# Mutations in a minibinder directed at a RimP N-terminal domain protein

The binder covers a surface with three parts: an exposed helix, neighboring strands bearing hydrophobic side chains, and an acidic loop. This surface belongs to a bacterial ribosome maturation factor RimP N-terminal domain-containing protein. The binder is a helical protein of 89 residues.

Target sequence: MRINFKQKELIDELINTLIKKFPEVEFIDITESPEDSESLWINVTAPNDEDKEIELRAFASDKTTDILTDYGYHILVMPTRMRIPNCLLFGE

Starting binder sequence: SPPTPSDKAGAKILQIENLLKKGKFDKAKILVRKVFNILHRHGVASEPEIGEAVERIVSSPEDMREEIEEMVRIFKRRARLLRALEAAQ

Predicted complex (target, then binder):
Amino acid sequence: MRINFKQKELIDELINTLIKKFPEVEFIDITESPEDSESLWINVTAPNDEDKEIELRAFASDKTTDILTDYGYHILVMPTRMRIPNCLLFGE
Amino acid sequence: SPPTPSDKAGAKILQIENLLKKGKFDKAKILVRKVFNILHRHGVASEPEIGEAVERIVSSPEDMREEIEEMVRIFKRRARLLRALEAAQ
Repeated sequence: MRINFKQKELIDELINTLIKKFPEVEFIDITESPEDSESLWINVTAPNDEDKEIELRAFASDKTTDILTDYGYHILVMPTRMRIPNCLLFGE
Repeated sequence: SPPTPSDKAGAKILQIENLLKKGKFDKAKILVRKVFNILHRHGVASEPEIGEAVERIVSSPEDMREEIEEMVRIFKRRARLLRALEAAQ
């Protein structure tokens, strides 16, 4: 997998910003989506608190949407847990 | 564990909502098609009416804000259905 220098810079900044706001979150790895070859997944550990996980997903979506609009890079932050309760997908 | 299809759809659905808030309708339409492809591939958006609505949205030169918002509501329900099916396995 190749990540160009600008992508790496944006991803590093995103990871640092995430961890500052959610100190319990840890970076795991970066993977390419097999179903969407343009997408990179930033895999992180999920916060223990379900409300914090909802906050994380919303915050990450805001930041990755900015990267998409400003640079055209498709990046998703994927908190990893055994499963996500349905209420956590969208805050309902 | 690796992200599931419902996780991928969910993340993109949140991005669609943010793009609508920013008035970035062309980018939102790109993601509408991507979410539909995930849901359709995994058997939770097979009704022809959903695919036809997606095609009307993504092929239109108009913003389609209200239509995209309605499609997001459908996608959320189907992503939850997909999540439930994944949990049963």

At the start, the binder's first helix runs from target Trp41, Leu76 and Met78 on the strands to Ser61, Thr65 and Asp66 on the target helix. Its second helix presents basic side chains to target Glu35 and Asp36 in the loop. All structures and effects on binding are computed, and none has been measured experimentally. Each mutant is made from, and compared with, the best design so far, called the parent.

(1) K8L with Q15H has an unfavorable predicted effect on binding. In the parent, binder Lys8 forms a salt bridge with target Glu35 and lies against Trp41, while binder Gln15 hydrogen bonds to target Ser61 and Thr64 and touches Leu76. The mutant cannot be placed reliably on the target, so its contacts are unknown, and neither mutation can be singled out. The starting design remains the parent.

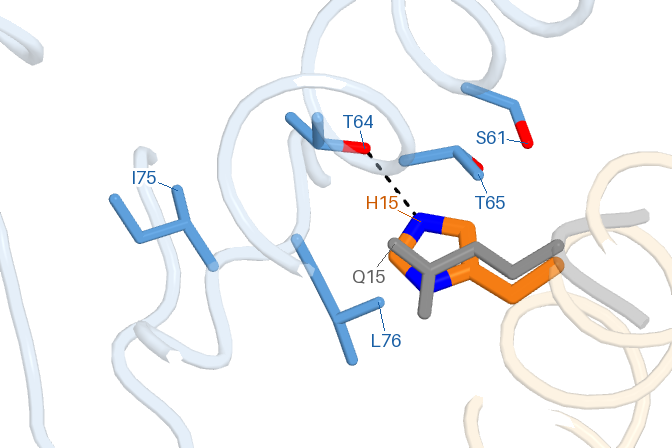
Q15H near target Ser61, Thr64, Thr65, Ile75 and Leu76, with the old side chain in gray, the new one in orange and target residues in blue. In every panel, a dashed line is a polar contact in that particular model; the text follows the consensus of the predictions, so the two can differ.

(2) The model suggests that K22R greatly enhances recognition of the target. Lys22, on the binder's first helix, rests on target Thr65 and pairs with Asp66. Arginine keeps both contacts and also reaches target Asp62, forming a salt bridge to its side chain and a hydrogen bond to its backbone. The broad, flat guanidinium group may fit this stretch of helix better than lysine's small amine. K22R is carried forward.

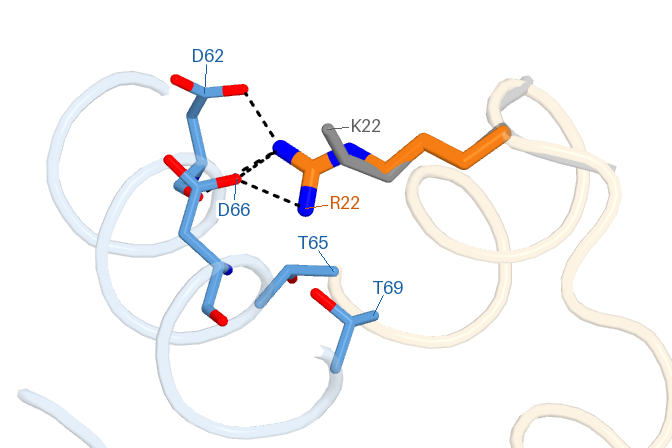
K22R beside target Asp62, Thr65, Asp66 and Thr69.

(3) For R41Q, the prediction is that binding worsens. Arg41, on the binder's second helix, lies against target Glu35, whereas glutamine finds no lasting partner. The shorter, neutral side chain probably lacks the reach and charge to engage the acidic loop. The parent keeps Arg41.

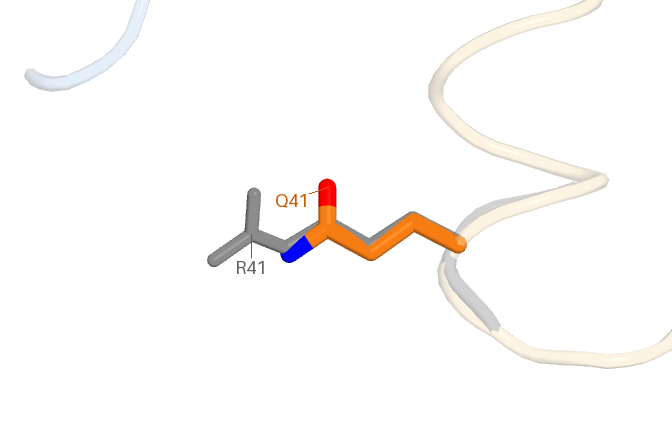
R41Q, with the old binder laid onto the new pose and no target residue near enough to draw.

(4) With L19Y and A84M installed, the design is expected to be a far inferior binder. Tyr19 in the first helix retains leucine's contacts with target Thr65 and Leu68 and adds a hydrogen bond to Thr69. Nearby, however, binder Gln15 loses its contact with target Leu76, binder Arg22 its salt bridge to target Asp62, and binder Lys27 its contact with target Leu68. In the fourth helix, Met84 gives up alanine's faint contact with target Asn86. The bulky tyrosine may unsettle its neighbors, although the two mutations are not separated. Both are discarded.

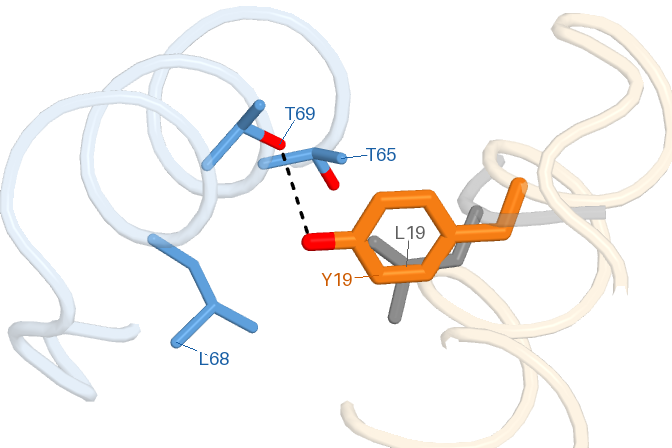
L19Y beside target Thr65, Leu68 and Thr69.

(5) Were the binder to take on R22P and A84V, the predicted result would be a large loss of binding. Proline forfeits all of arginine's contacts with target Asp62, Thr65 and Asp66 and, lacking a backbone amide hydrogen, may also distort the first helix. Binder Val84 has no persistent contact with the target. The contacts point to position 22, but a cost from valine cannot be excluded. The parent is unchanged.

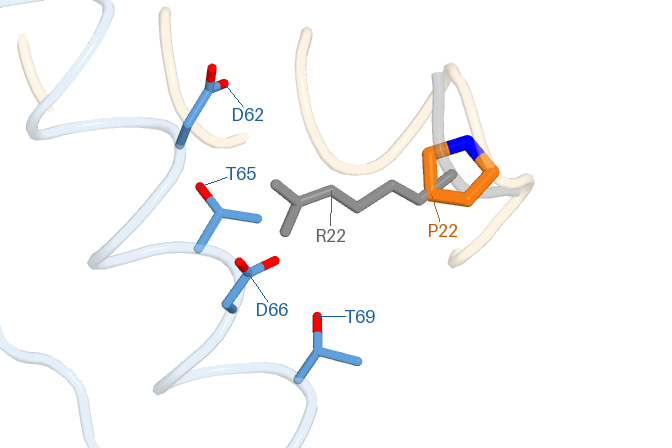
R22P beside target Asp62, Thr65, Asp66 and Thr69.

(6) K12F with A79L has a favorable computed effect on binding. Lys12 in the first helix makes a salt bridge with target Asp36 and a hydrogen bond with Ser39, while phenylalanine instead lies against target Trp41 and Leu76. In the fourth helix, Ala79 only grazes target Leu89 and Phe90, and leucine makes no stable contact. An uncharged residue at position 12 may suit the edge of the hydrophobic strands better than lysine, though this pair alone cannot show it. Both mutations are carried forward.

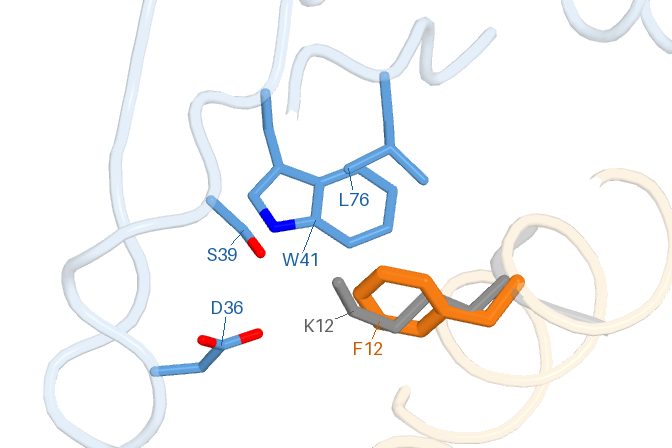
K12F among target Asp36, Ser39, Trp41 and Leu76.

(7) The model suggests that F12K strongly hinders recognition of the target. The restored lysine regains target Asp36 and Ser39 but gives up the ring's packing against Trp41 and Leu76. Because binder Leu79 stays in place, this reversion isolates position 12 and ties the preceding gain to it. The salt bridge may not repay the cost of drawing a charge out of water beside a nonpolar surface. Phe12 is retained.

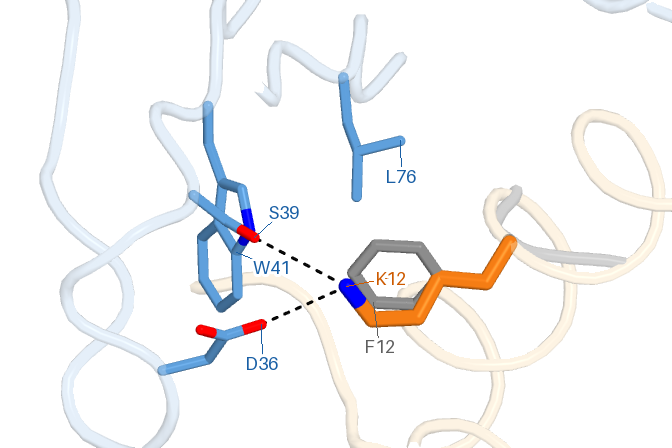
F12K among target Asp36, Ser39, Trp41 and Leu76.

(8) With K24Q and K27L installed, the design is predicted to be a roughly equivalent binder. Gln24, in a binder loop, touches target Thr69 just as lysine does. Leu27, in the second helix, likewise preserves the contacts with target Leu68 and Thr69. Neither lysine forms a salt bridge with the target, which may explain why their charges are dispensable. Neither mutation is kept.

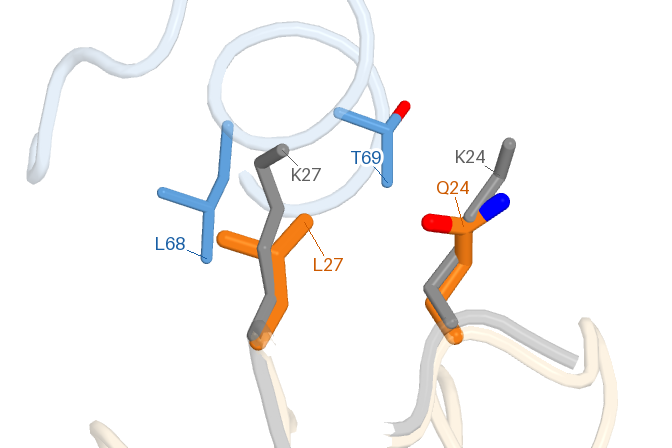
K27L and K24Q beside target Leu68 and Thr69.

(9) Were the binder to take on K27L alone, essentially no change in binding would be expected. Both side chains rest on target Leu68 and Thr69, so the hydrocarbon stem of lysine seems to serve as well as leucine. The result also argues against large opposing effects in the preceding pair. The parent keeps Lys27.

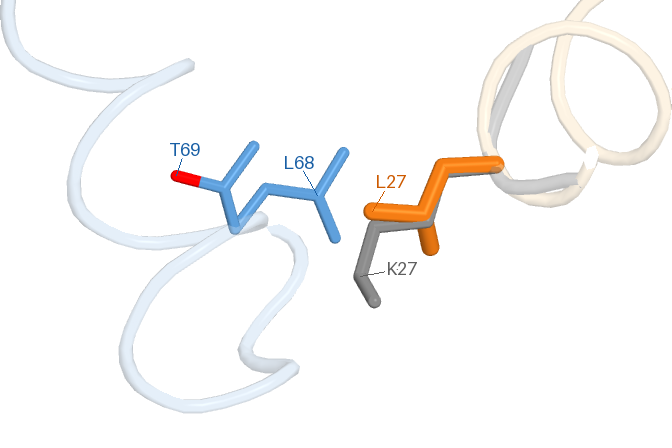
K27L beside target Leu68 and Thr69.

(10) K24H has an approximately neutral predicted effect on binding. Histidine touches target Thr69, as lysine and glutamine do, suggesting that this binder loop position accepts polar side chains of quite different shapes. The parent stands.

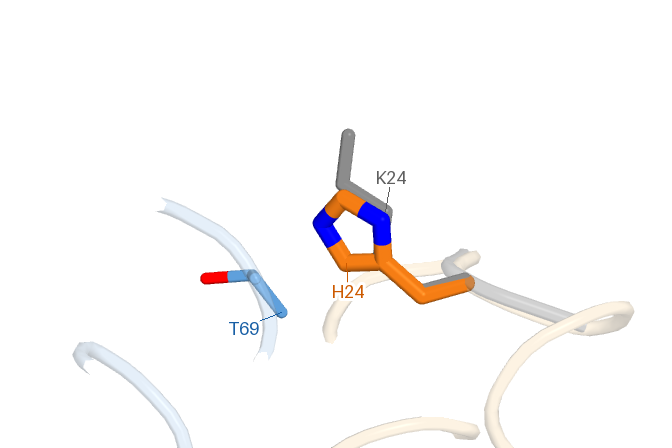
K24H beside target Thr69.

(11) The model suggests that D7S together with K34I severely hinders recognition of the target. Lys34, in the second helix, forms salt bridges with target Asp36 and Glu38 and lies against His74, whereas isoleucine only brushes Asp36. In the first helix, Asp7 rests on target Met78, while serine makes only marginal contact with it and Arg57. Binder Ala11 and Phe12 also lose touch with target Trp41. Losing the charge pairing with the acidic loop is a plausible cause, but either mutation may contribute. Both are dropped.

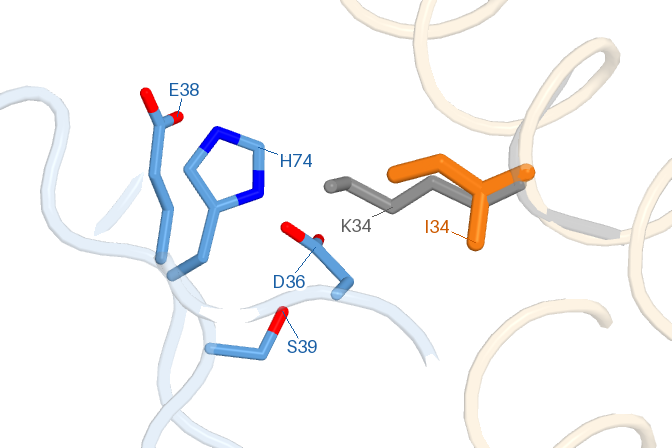
K34I near target Asp36, Glu38, Ser39 and His74.

(12) For S1Y, the prediction is that binding holds about level. Serine at the binder's N-terminus scarcely reaches target Thr80, while tyrosine packs against Ile28, Thr80 and Met82 and hydrogen bonds to Asp29. These added contacts do not explain the lack of benefit, although ordering a mobile chain end may offset them. Ser1 stays.

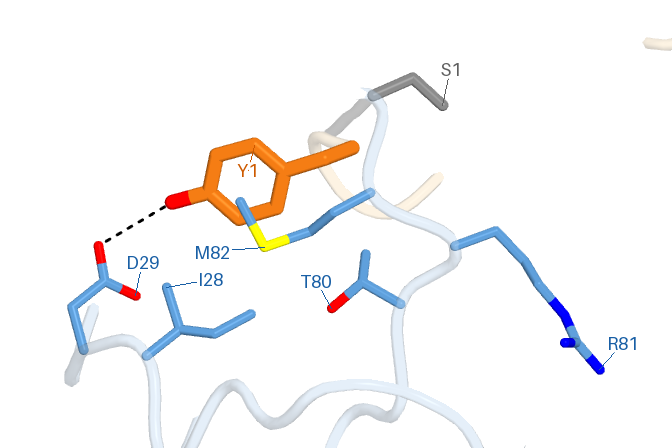
S1Y near target Ile28, Asp29, Thr80, Arg81 and Met82.

(13) With F12K and K27L installed, the design is modeled as a much poorer binder. Binder Lys12 returns to target Asp36 and Ser39 and still touches Leu76, but the contact with Trp41 is gone. Binder Leu27 maintains the packing against target Leu68 and Thr69. Since K27L alone is neutral and F12K alone is very costly in this same parent, the lysine most likely accounts for the loss. Neither mutation is adopted.

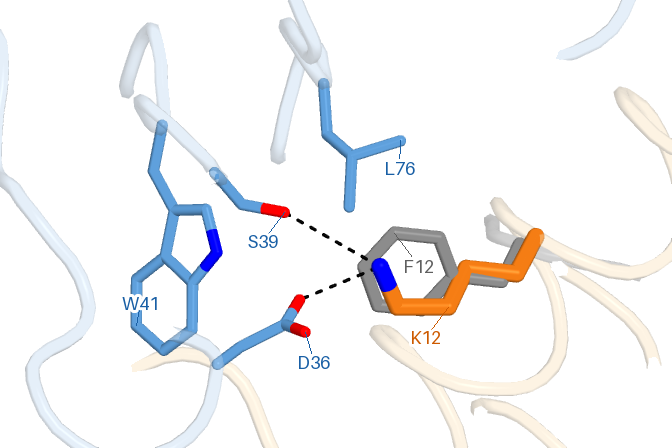
F12K with target Asp36, Ser39, Trp41 and Leu76.

(14) Were the binder to take on K8D, the predicted result would be an improvement in binding. Lys8 in the first helix hydrogen bonds to target Ser33 and lies against Trp41. Aspartate keeps both interactions, adds a hydrogen bond to Trp41 and touches Glu35. A short carboxylate can accept a hydrogen bond from the indole ring, which may outweigh repulsion from the acidic loop. Nearby packing also shifts: binder Ala11 and Phe12 leave target Trp41 as binder Pro3 moves onto it, and binder Asp7 draws back from target Met78. K8D is carried forward.

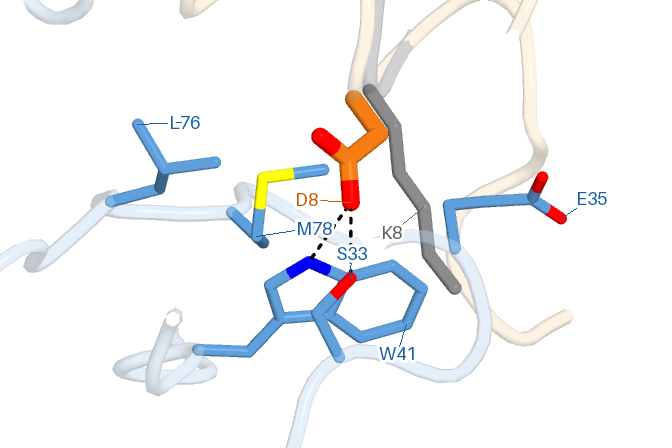
K8D among target Ser33, Glu35, Trp41, Leu76 and Met78.

(15) F12S with L31M has a roughly neutral computed effect on binding. Binder Phe12 now rests on target Asp36 and Leu76, and serine retains only a glancing contact with Leu76. In the second helix, Met31 touches target Leu68 as leucine does. Binder Gln15 and Leu19 gain packing against target Leu76 and Leu68, respectively, which may compensate. The ring may also matter less once Asp8 is present, or the earlier gain may owe much to removing lysine. The parent is retained.

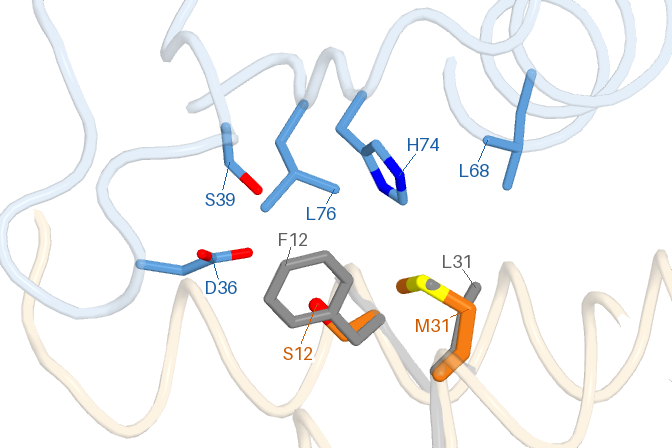
F12S and L31M near target Asp36, Ser39, Leu68, His74 and Leu76.

(16) The model suggests that D7T hinders recognition of the target. Binder Asp7 only skims target Arg57 and Met78, and threonine sits more firmly against Met78, so the contacts do not account for the loss. Aspartate may offer a longer-range attraction to Arg57, or beta-branched threonine may suit the first helix less well. Asp7 stays.

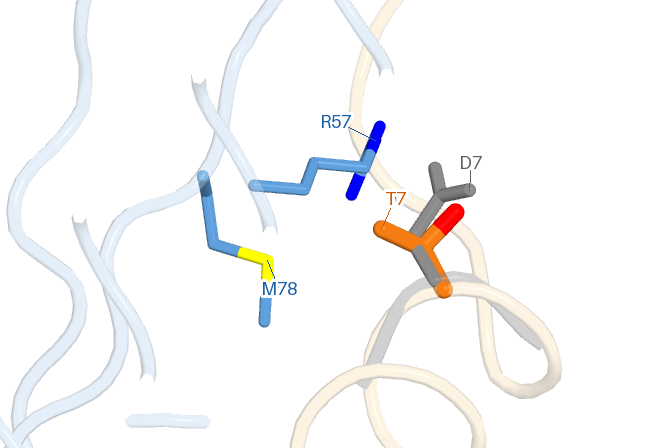
D7T beside target Arg57 and Met78.

(17) For R22Y with R41K, the prediction is that binding stays about the same. Binder Tyr22 rests on target Thr65 without arginine's bonds to Asp62 and Asp66, while binder Asn18 gains hydrogen bonds to target Asp62 and Thr65. Binder Lys41 keeps the salt bridge to target Glu35 but loses the hydrogen bond to its backbone. The salt bridges at position 22 thus appear replaceable in this combination, perhaps by another broad, flat side chain aided by Asn18. Neither mutation is kept.

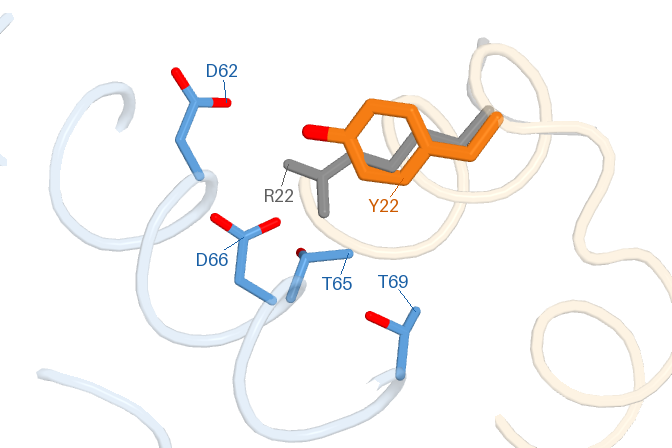
R22Y beside target Asp62, Thr65, Asp66 and Thr69.

The best design overall is mutant 14, which carries K8D, K12F, K22R and A79L. It is predicted to bind far better than the starting design, and its interface is modeled with confidence.

Final binder sequence: SPPTPSDDAGAFILQIENLLKRGKFDKAKILVRKVFNILHRHGVASEPEIGEAVERIVSSPEDMREEIEEMVRIFKRRLRLLRALEAAQ

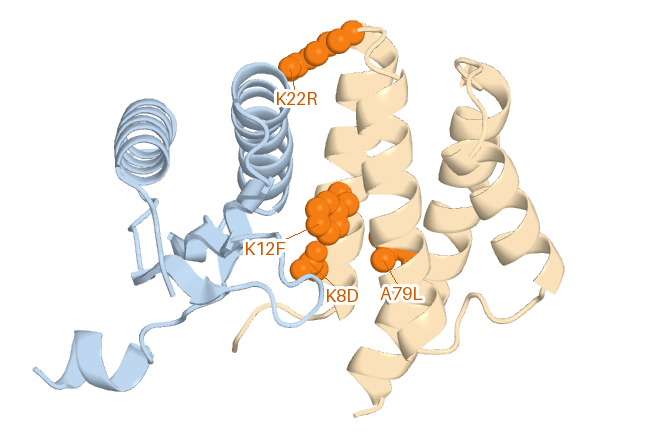
The whole final complex, with the target in pale blue, the binder in pale orange and the side chains that differ from the start as orange spheres.

The predictions favor a binder whose first helix spans the target's strands and helix. At the strand end, they prefer aspartate to lysine at binder position 8, where it hydrogen bonds to target Ser33 and Trp41, and they favor keeping binder Asp7. Position 12 does better with phenylalanine than with lysine beside target Leu76, although serine is tolerated alongside binder Asp8 and Met31. At position 22, arginine is preferred to lysine across target Asp62, Thr65 and Asp66, and tyrosine is comparable when paired with binder Lys41. Between these sites, binder Leu14, Gln15, Asn18 and Leu19 line the target helix, though none is varied alone.

On the binder's second helix, the predictions favor long, positively charged side chains at positions 34 and 41, facing the acidic loop. Positions 1, 24 and 27 accept the substitutions tried without benefit. The changes to avoid are lysine at 12, threonine at 7 and glutamine at 41, along with the pairs K8L with Q15H, L19Y with A84M, R22P with A84V, and D7S with K34I.